# Reading a nanobody interface on an IS110 family transposase

How does a small protein hold on to a surface that is mostly greasy but dotted with positive charge? The target here is an IS110 family transposase from Roseobacteraceae, or perhaps one domain of it. The site is built from two helices and nearby loops: aromatic rings, a leucine and small alanines make a nonpolar surface, and arginines stand among them. A binder must fill the nonpolar parts without leaving charges badly matched.

The target's sequence: MTKLSIGVDVFKDHLDIYVLPAGNVMTVKNRKGCFSALARRFRKLGPQIIVLEPTGPYHRGFEQAMHDAGLPTCKVNPLYARRFAQAAGILAKTDRVDAAMLARMGFALDLQRQQPQGEQLPACASWPCSGEG

The binder is a nanobody of 119 residues, numbered sequentially along the chain. The starting sequence: QVKLEESGGGLVQAGRSLRLSCAASEHLSNFAVIGWFRQAPGKERESVAVIFISGDSTSYADSVKGRFTISRDNAKKTLYLQMNSLKPEDTAVYYCAALSYSDLAYLSWGQGTQVTVSS

Computed backbone of the complex, before any changes:
């Protein structure tokens, strides 16, 4: 019960946030002025991973702020998120995955560098795979 | 391609038990998610129970909690569904489905096994 995963569903004007395993939900404004306070809250929680999906330009400010705060983010492939949601079958019937499903991906997949099919995490496009070297 | 093959379906009286098996063509550690779905006549396919392999956790539909148990045998590459206290409402074709790390764009399905619960 020490693993903590945060799912973030990014909209133009707000962020929906879901924290596993506790199940806490939050909605905050998607504005630069709100990101510092949010990052401090997330640091206190100590997440293993923060999972988001690309949403055109709308996720970039949030993603950058979390990265600048040293927080572990993973930007998942939308197709993989949909297949995971379909396979998990419990929550959504829509084409769009929500924050709860994204948190579940981070929690259940144990986003590890040593995933079975090689050197890349299957659902993470941004955090460990950024190619700093 | 991942190949999944269900077995163990049949006709059973309400209140009795049945165990379904799903044989996989590869080791279960190769899957991110594997689970059971069902489709009753005239209804949409719905999730019944799933295992998130890497995290070794499970999730159940509310309608089957406490009655059904999902489990696996890694050595046999087999997923199971123990179905206790069966009800006529459990009558459906049951499918095994898996999402492999080797192709996260593709959800693999078995052919299905019929479960019929008579009152």

In the starting model, the binder's F52, in CDR2, packs against the target's F84, A88, R104 and A108. From CDR3, L99 lies on R83, F84 and A87, Y101 on L109, L104 on Y80, and L107 on Q86 and A87. Everything said here about structure or binding is computed, and nothing has been measured at the bench.

Each step makes changes to the best design so far, which we call the parent.

1. What happens to predicted binding if we go with F to I at position 52, L to E at position 99 and Y to F at position 101? In the parent, F52 covers F84, A88, R104 and A108, L99 sits on R83, F84 and A87, and Y101 touches L109. Binding is predicted to get much weaker, and the parent stays. The model finds no placement it trusts, so there are no new contacts to read. A likely contributor is E99, which would bring a charge to a spot where leucine meets nonpolar F84 and A87.

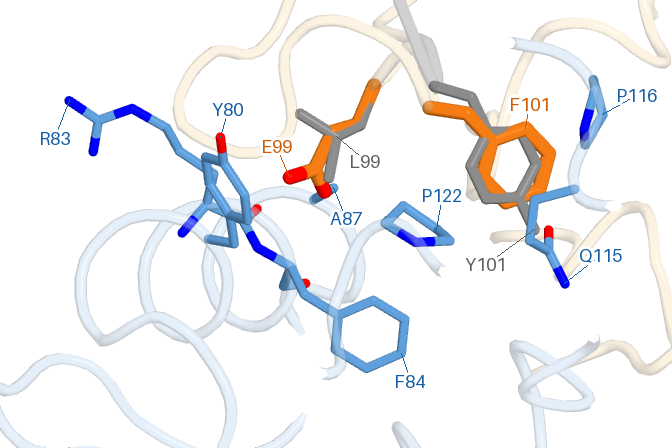
The changes L99E and Y101F, with the old side chains gray, the new ones orange and target residues including R83, F84 and A87 blue, laid onto the starting pose. Each close-up shows one of several predicted models, with close polar atoms joined by dashes; the discussion ignores those that don't recur across predictions.

2. True or false: A to G at position 32, S to Q at position 54 and Y to F at position 101 together make a weaker binder in the model? A32, in CDR1, only grazes the target's L109, while S54 and Y101 both pack against it. True; it is predicted to be far weaker, and the parent is kept. The docked arrangement is no longer settled. The parent's contacts don't explain so large a drop, since all three residues meet only L109.

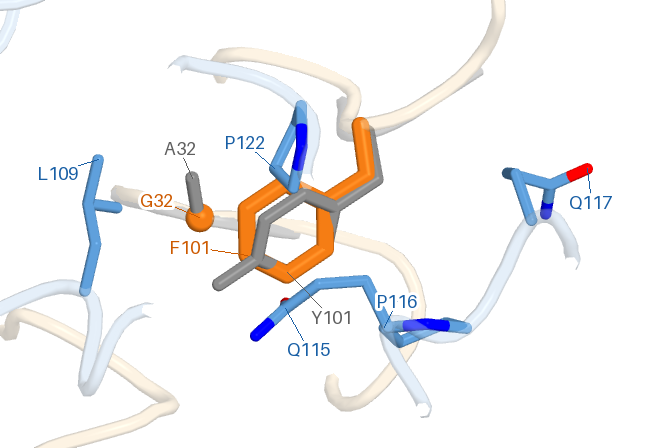
The changes A32G and Y101F, laid onto the earlier pose, near the target's L109.

3. Do S to L at position 59 and Y to P at position 101 reduce the binder's predicted affinity? S59, in CDR2, has no steady contact with the target, and Y101 packs on L109. Yes, affinity seems to fall a long way, and the parent stands. The prediction offers no dependable pose. Proline is much smaller than tyrosine, so it probably covers L109 less well, though L59 may share the blame.

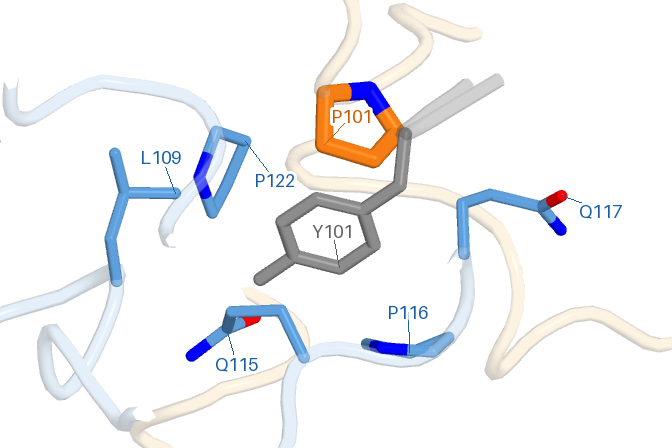
The change Y101P, laid onto the earlier pose, near the target's L109.

4. Hypothetically, would S to N at position 54 make this binder worse or better? The serine, in CDR2, packs on the target's L109. Better, by the model's reckoning, and this design becomes the parent. N54's side chain now hydrogen-bonds to the backbone of F107 and A108, and it packs on A108. This change came alone, so the gain belongs to it; the likely reason is that asparagine's longer, polar amide reaches backbone that serine did not.

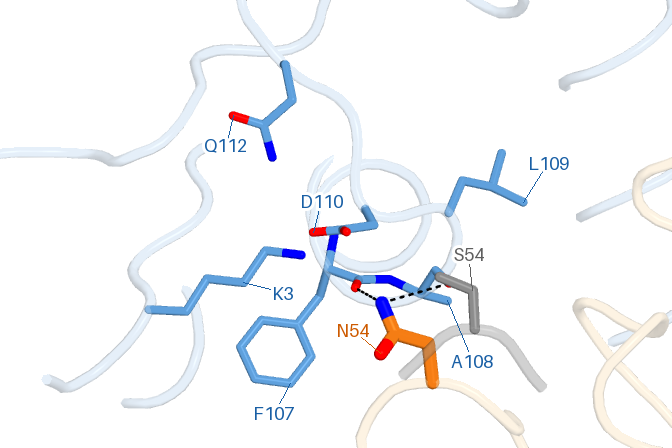
The change S54N beside the target's F107, A108 and L109.

5. True or false: Y to L at position 101 and L to A at position 104 would cost the binder some of its predicted binding? In the new parent, Y101's side chain hydrogen-bonds to the backbone of A108 and packs on L109, while L104 packs on Y80 and L109. True, binding is expected to be lost, though not drastically, and the parent holds its place. L101 now only skims Y80 and L109, and A104 keeps Y80 but drops L109. L99 gains contact with Y80, apparently too little to compensate. Leucine has no polar group to replace tyrosine's hydrogen bond, and alanine is simply smaller.

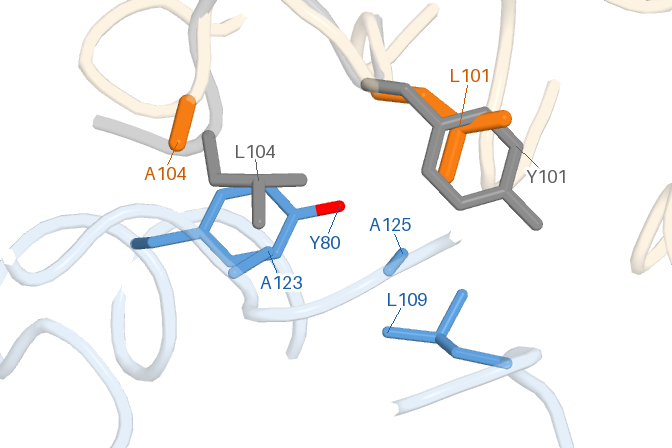
The changes Y101L and L104A near the target's Y80 and L109, with the old binder laid onto the new pose.

6. What happens if we go with G to E at position 55 and A to S at position 105? G55, in CDR2, has no steady contact in the parent. A105, in CDR3, packs on L79 and Y80, and its backbone hydrogen-bonds to R83. Predicted binding improves, and this design becomes the parent. E55 now forms a salt bridge with R104 and packs on F107, while S105 keeps the same contacts as before. The opposite charges of E55 and R104 are the likelier source of the gain, but the two changes were never separated.

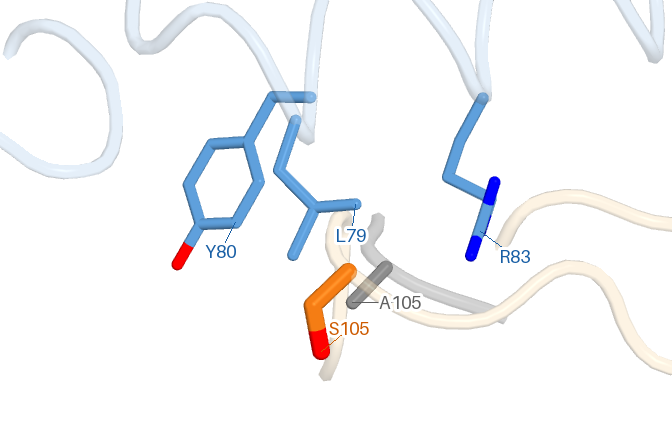
The change A105S beside the target's L79, Y80 and R83.

7. True or false: V to I at position 50, S to Y at position 105 and L to T at position 107 make a weaker binder, as modelled? V50, in CDR2, packs on I90; S105 touches L79 and Y80, with its backbone bonded to R83; L107 lies on Q86 and A87. True, it is predicted to be much weaker, and the parent remains. No reliable arrangement emerges. Tyrosine is far bulkier than serine, which may crowd the contact with L79 and Y80, but the trio can't be untangled.

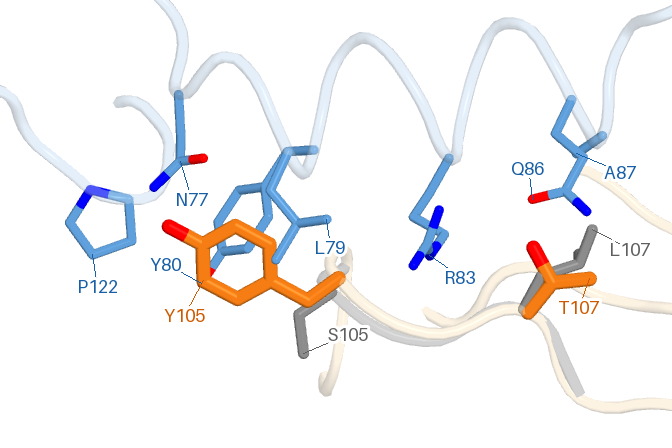
The changes S105Y and L107T, laid onto the earlier pose, near the target's L79, Y80, Q86 and A87.

8. Do F to I at position 52 and L to F at position 99 reduce the computed affinity? F52 now packs on F84, A88, L91 and R104, and L99 on R83, F84 and A87. Yes, affinity seems to drop sharply, and the parent is retained. The model can't place the variant with confidence. Isoleucine lacks the flat ring that covers this patch, and phenylalanine is bulkier than the leucine it replaces; either could hurt.

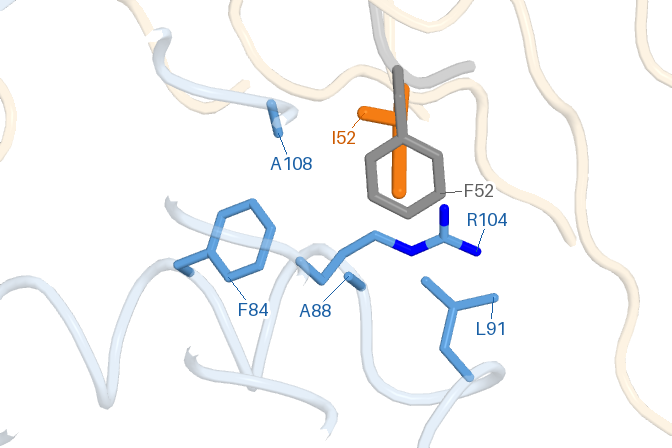
The change F52I near the target's F84, A88, L91 and R104.

9. Hypothetically, would E to W at position 55 and L to Y at position 104 leave the binder worse or better? E55 holds its salt bridge with R104 and packs on F107; L104 packs on Y80 and L109. Worse, and by a wide margin in the prediction, so the parent carries on. The pose falls below what can be trusted. Tryptophan has no negative charge to pair with R104, which probably matters, though Y104 may contribute too.

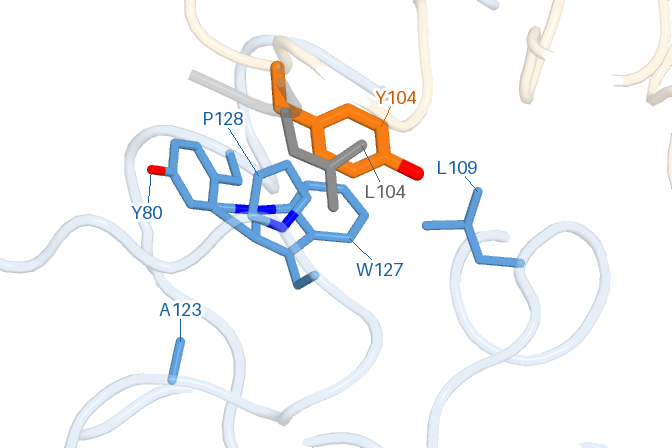
The change L104Y near the target's Y80 and L109.

10. True or false: S to Y at position 105 and L to H at position 107 would cost the binder some predicted binding? S105 packs on L79 and Y80 with its backbone bonded to R83, and L107 packs on Q86 and A87. True, a great deal is expected to go, and the parent is unchanged. Again the complex isn't confidently placed. Histidine is more polar than leucine, so it likely suits A87 less well, but Y105 changes at the same time.

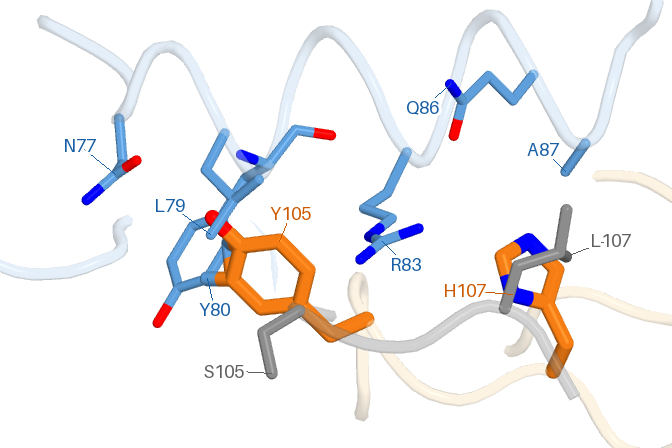
The changes S105Y and L107H near the target's L79, Y80, Q86 and A87.

11. What happens to modelled binding with S to G at position 29, L to H at position 99 and Y to W at position 106? S29, in CDR1, has no steady contact; L99 covers R83, F84 and A87; Y106, in CDR3, just brushes R83. Binding gets far weaker in the prediction, and the parent keeps its role. No firm pose is left to inspect. Since L99 has the most contact of the three, losing its nonpolar side chain is the most plausible cause.

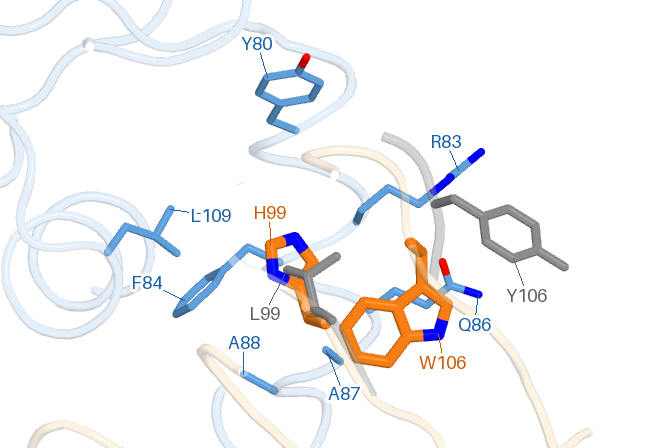
The changes L99H and Y106W, laid onto the earlier pose, near the target's R83, F84 and A87.

12. True or false: S to Y at position 29, V to M at position 50 and Y to L at position 101 make a weaker binder, by prediction? S29 has no steady contact, V50 packs on I90, and Y101 bonds to the backbone of A108 while packing on L109. True, much weaker, and the parent survives. The interface can't be modelled with confidence. L101 can't make tyrosine's hydrogen bond, which may be part of the loss.

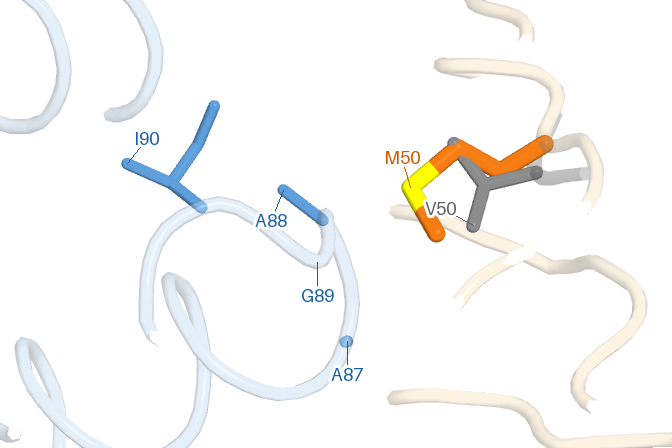
The change V50M near the target's A87, A88, G89 and I90.

13. Do S to P at position 57 and L to F at position 99 reduce predicted affinity? S57, in CDR2, makes slight contact with R104, while L99 packs on R83, F84 and A87. Yes, affinity seems to decrease greatly, and the parent stays put. The model doesn't commit to a binding mode. The larger F99 may not fit where leucine did, though proline, which stiffens a backbone, could also disturb CDR2.

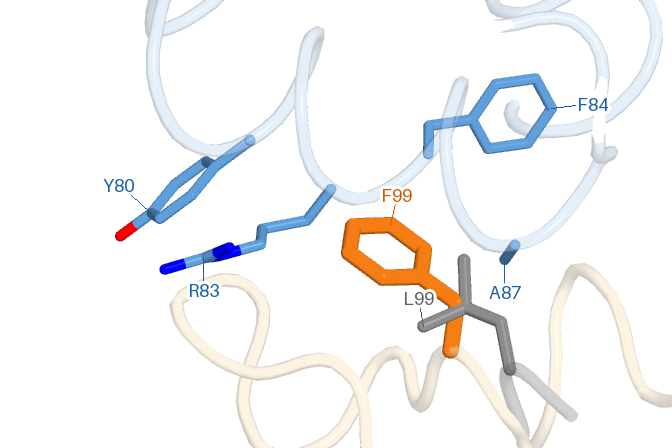
The change L99F near the target's Y80, R83, F84 and A87.

14. Hypothetically, would F to E at position 52, on its own, make the binder worse or better? F52 packs on F84, A88, L91 and R104. Worse, and heavily so in the model, which leaves the parent in place. This time the new contacts are visible: E52 forms a salt bridge with R104, E55 gives up that partner for K3, and L104 loses L109. The new charge pair apparently doesn't repay the loss of an aromatic ring from a largely nonpolar patch.

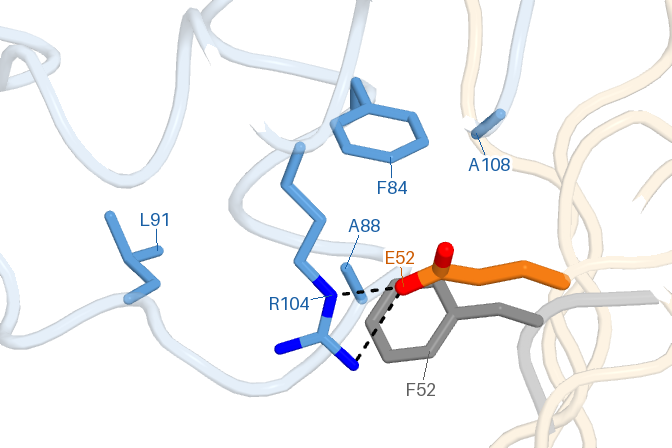
The change F52E near the target's F84, A88, L91 and R104.

15. True or false: S to K at position 29, S to P at position 57 and L to V at position 104 would cost the binder some predicted binding? S29 has no steady contact, S57 barely meets R104, and L104 packs on Y80 and L109. True, a large share is expected to be lost, and the parent is kept. No trustworthy pose appears. Valine is a little smaller than leucine, but that alone hardly accounts for such a fall, and the contacts don't settle the cause.

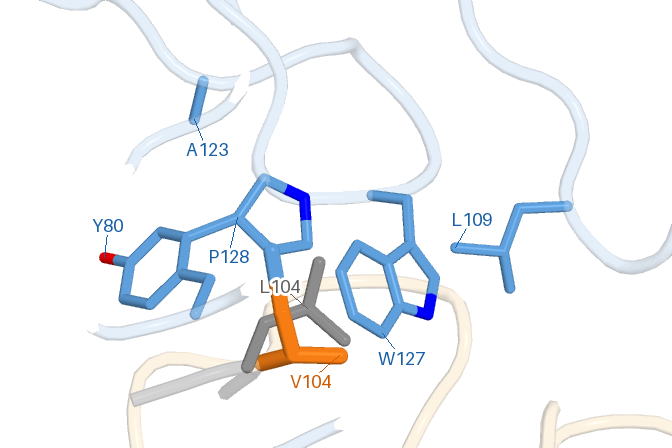
The change L104V near the target's Y80 and L109.

16. What happens if we go with Y to R at position 101, D to N at position 103 and L to P at position 104? Y101 bonds to the backbone of A108 and packs on L109, D103 has no steady contact, and L104 packs on Y80 and L109. Predicted binding improves, and this design becomes the parent. R101 forms a salt bridge with D110, packs on it and bonds to it backbone to backbone, despite sitting near the like charge of K3. P104 keeps both of leucine's contacts, and N103 still has none. A32 gains A108 and L107 gains R83, while S105 loses L79 and its bond to R83. The opposite charges of R101 and D110 probably help, but the three changes arrived together.

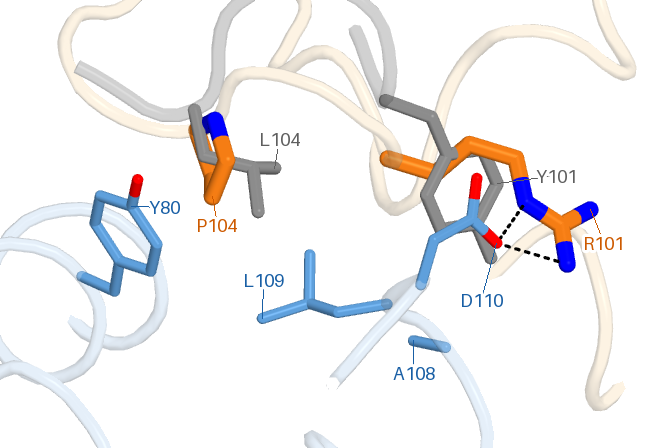
The changes Y101R and L104P near the target's Y80, A108, L109 and D110, with the old binder laid onto the new pose.

The best design overall is this last one, carrying S54N, G55E, A105S, Y101R, D103N and L104P. It is predicted to bind far better than the start, with moderate confidence in its interface. Its sequence: QVKLEESGGGLVQAGRSLRLSCAASEHLSNFAVIGWFRQAPGKERESVAVIFINEDSTSYADSVKGRFTISRDNAKKTLYLQMNSLKPEDTAVYYCAALSRSNPSYLSWGQGTQVTVSS

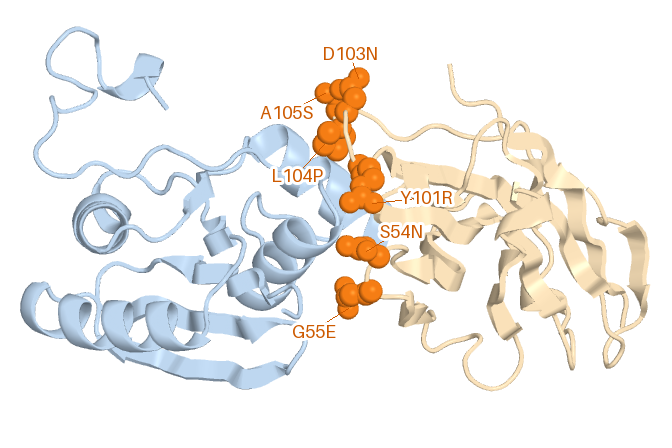
The whole final complex, with the target pale blue, the binder pale orange and the side chains that differ from the start shown as orange spheres.

So what does this target want from a binder? The predictions favor a nonpolar core edged with well-matched polar groups. At position 52 they favor phenylalanine over F84, A88 and R104: glutamate fails there alone, and isoleucine fails in company. At position 99 they favor leucine against R83, F84 and A87, since every set of changes with glutamate, phenylalanine or histidine there does badly. Leucine also looks like the safer choice at position 107, though threonine and histidine were tried only beside Y105.

Around that core, N54 has the clearest support, because it was tested alone. Glutamate at position 55 suits R104, and arginine at position 101 suits D110, though both came with other changes. Position 104 seems to need a compact nonpolar side chain that reaches Y80 and L109; proline does so in the best design, while alanine loses L109. What should we avoid? Chiefly, trading the ring at position 52 for a charge, even one that finds a partner. With less certainty, avoid a bulky tyrosine at position 105 and proline at position 57, which appear only in sets that fail.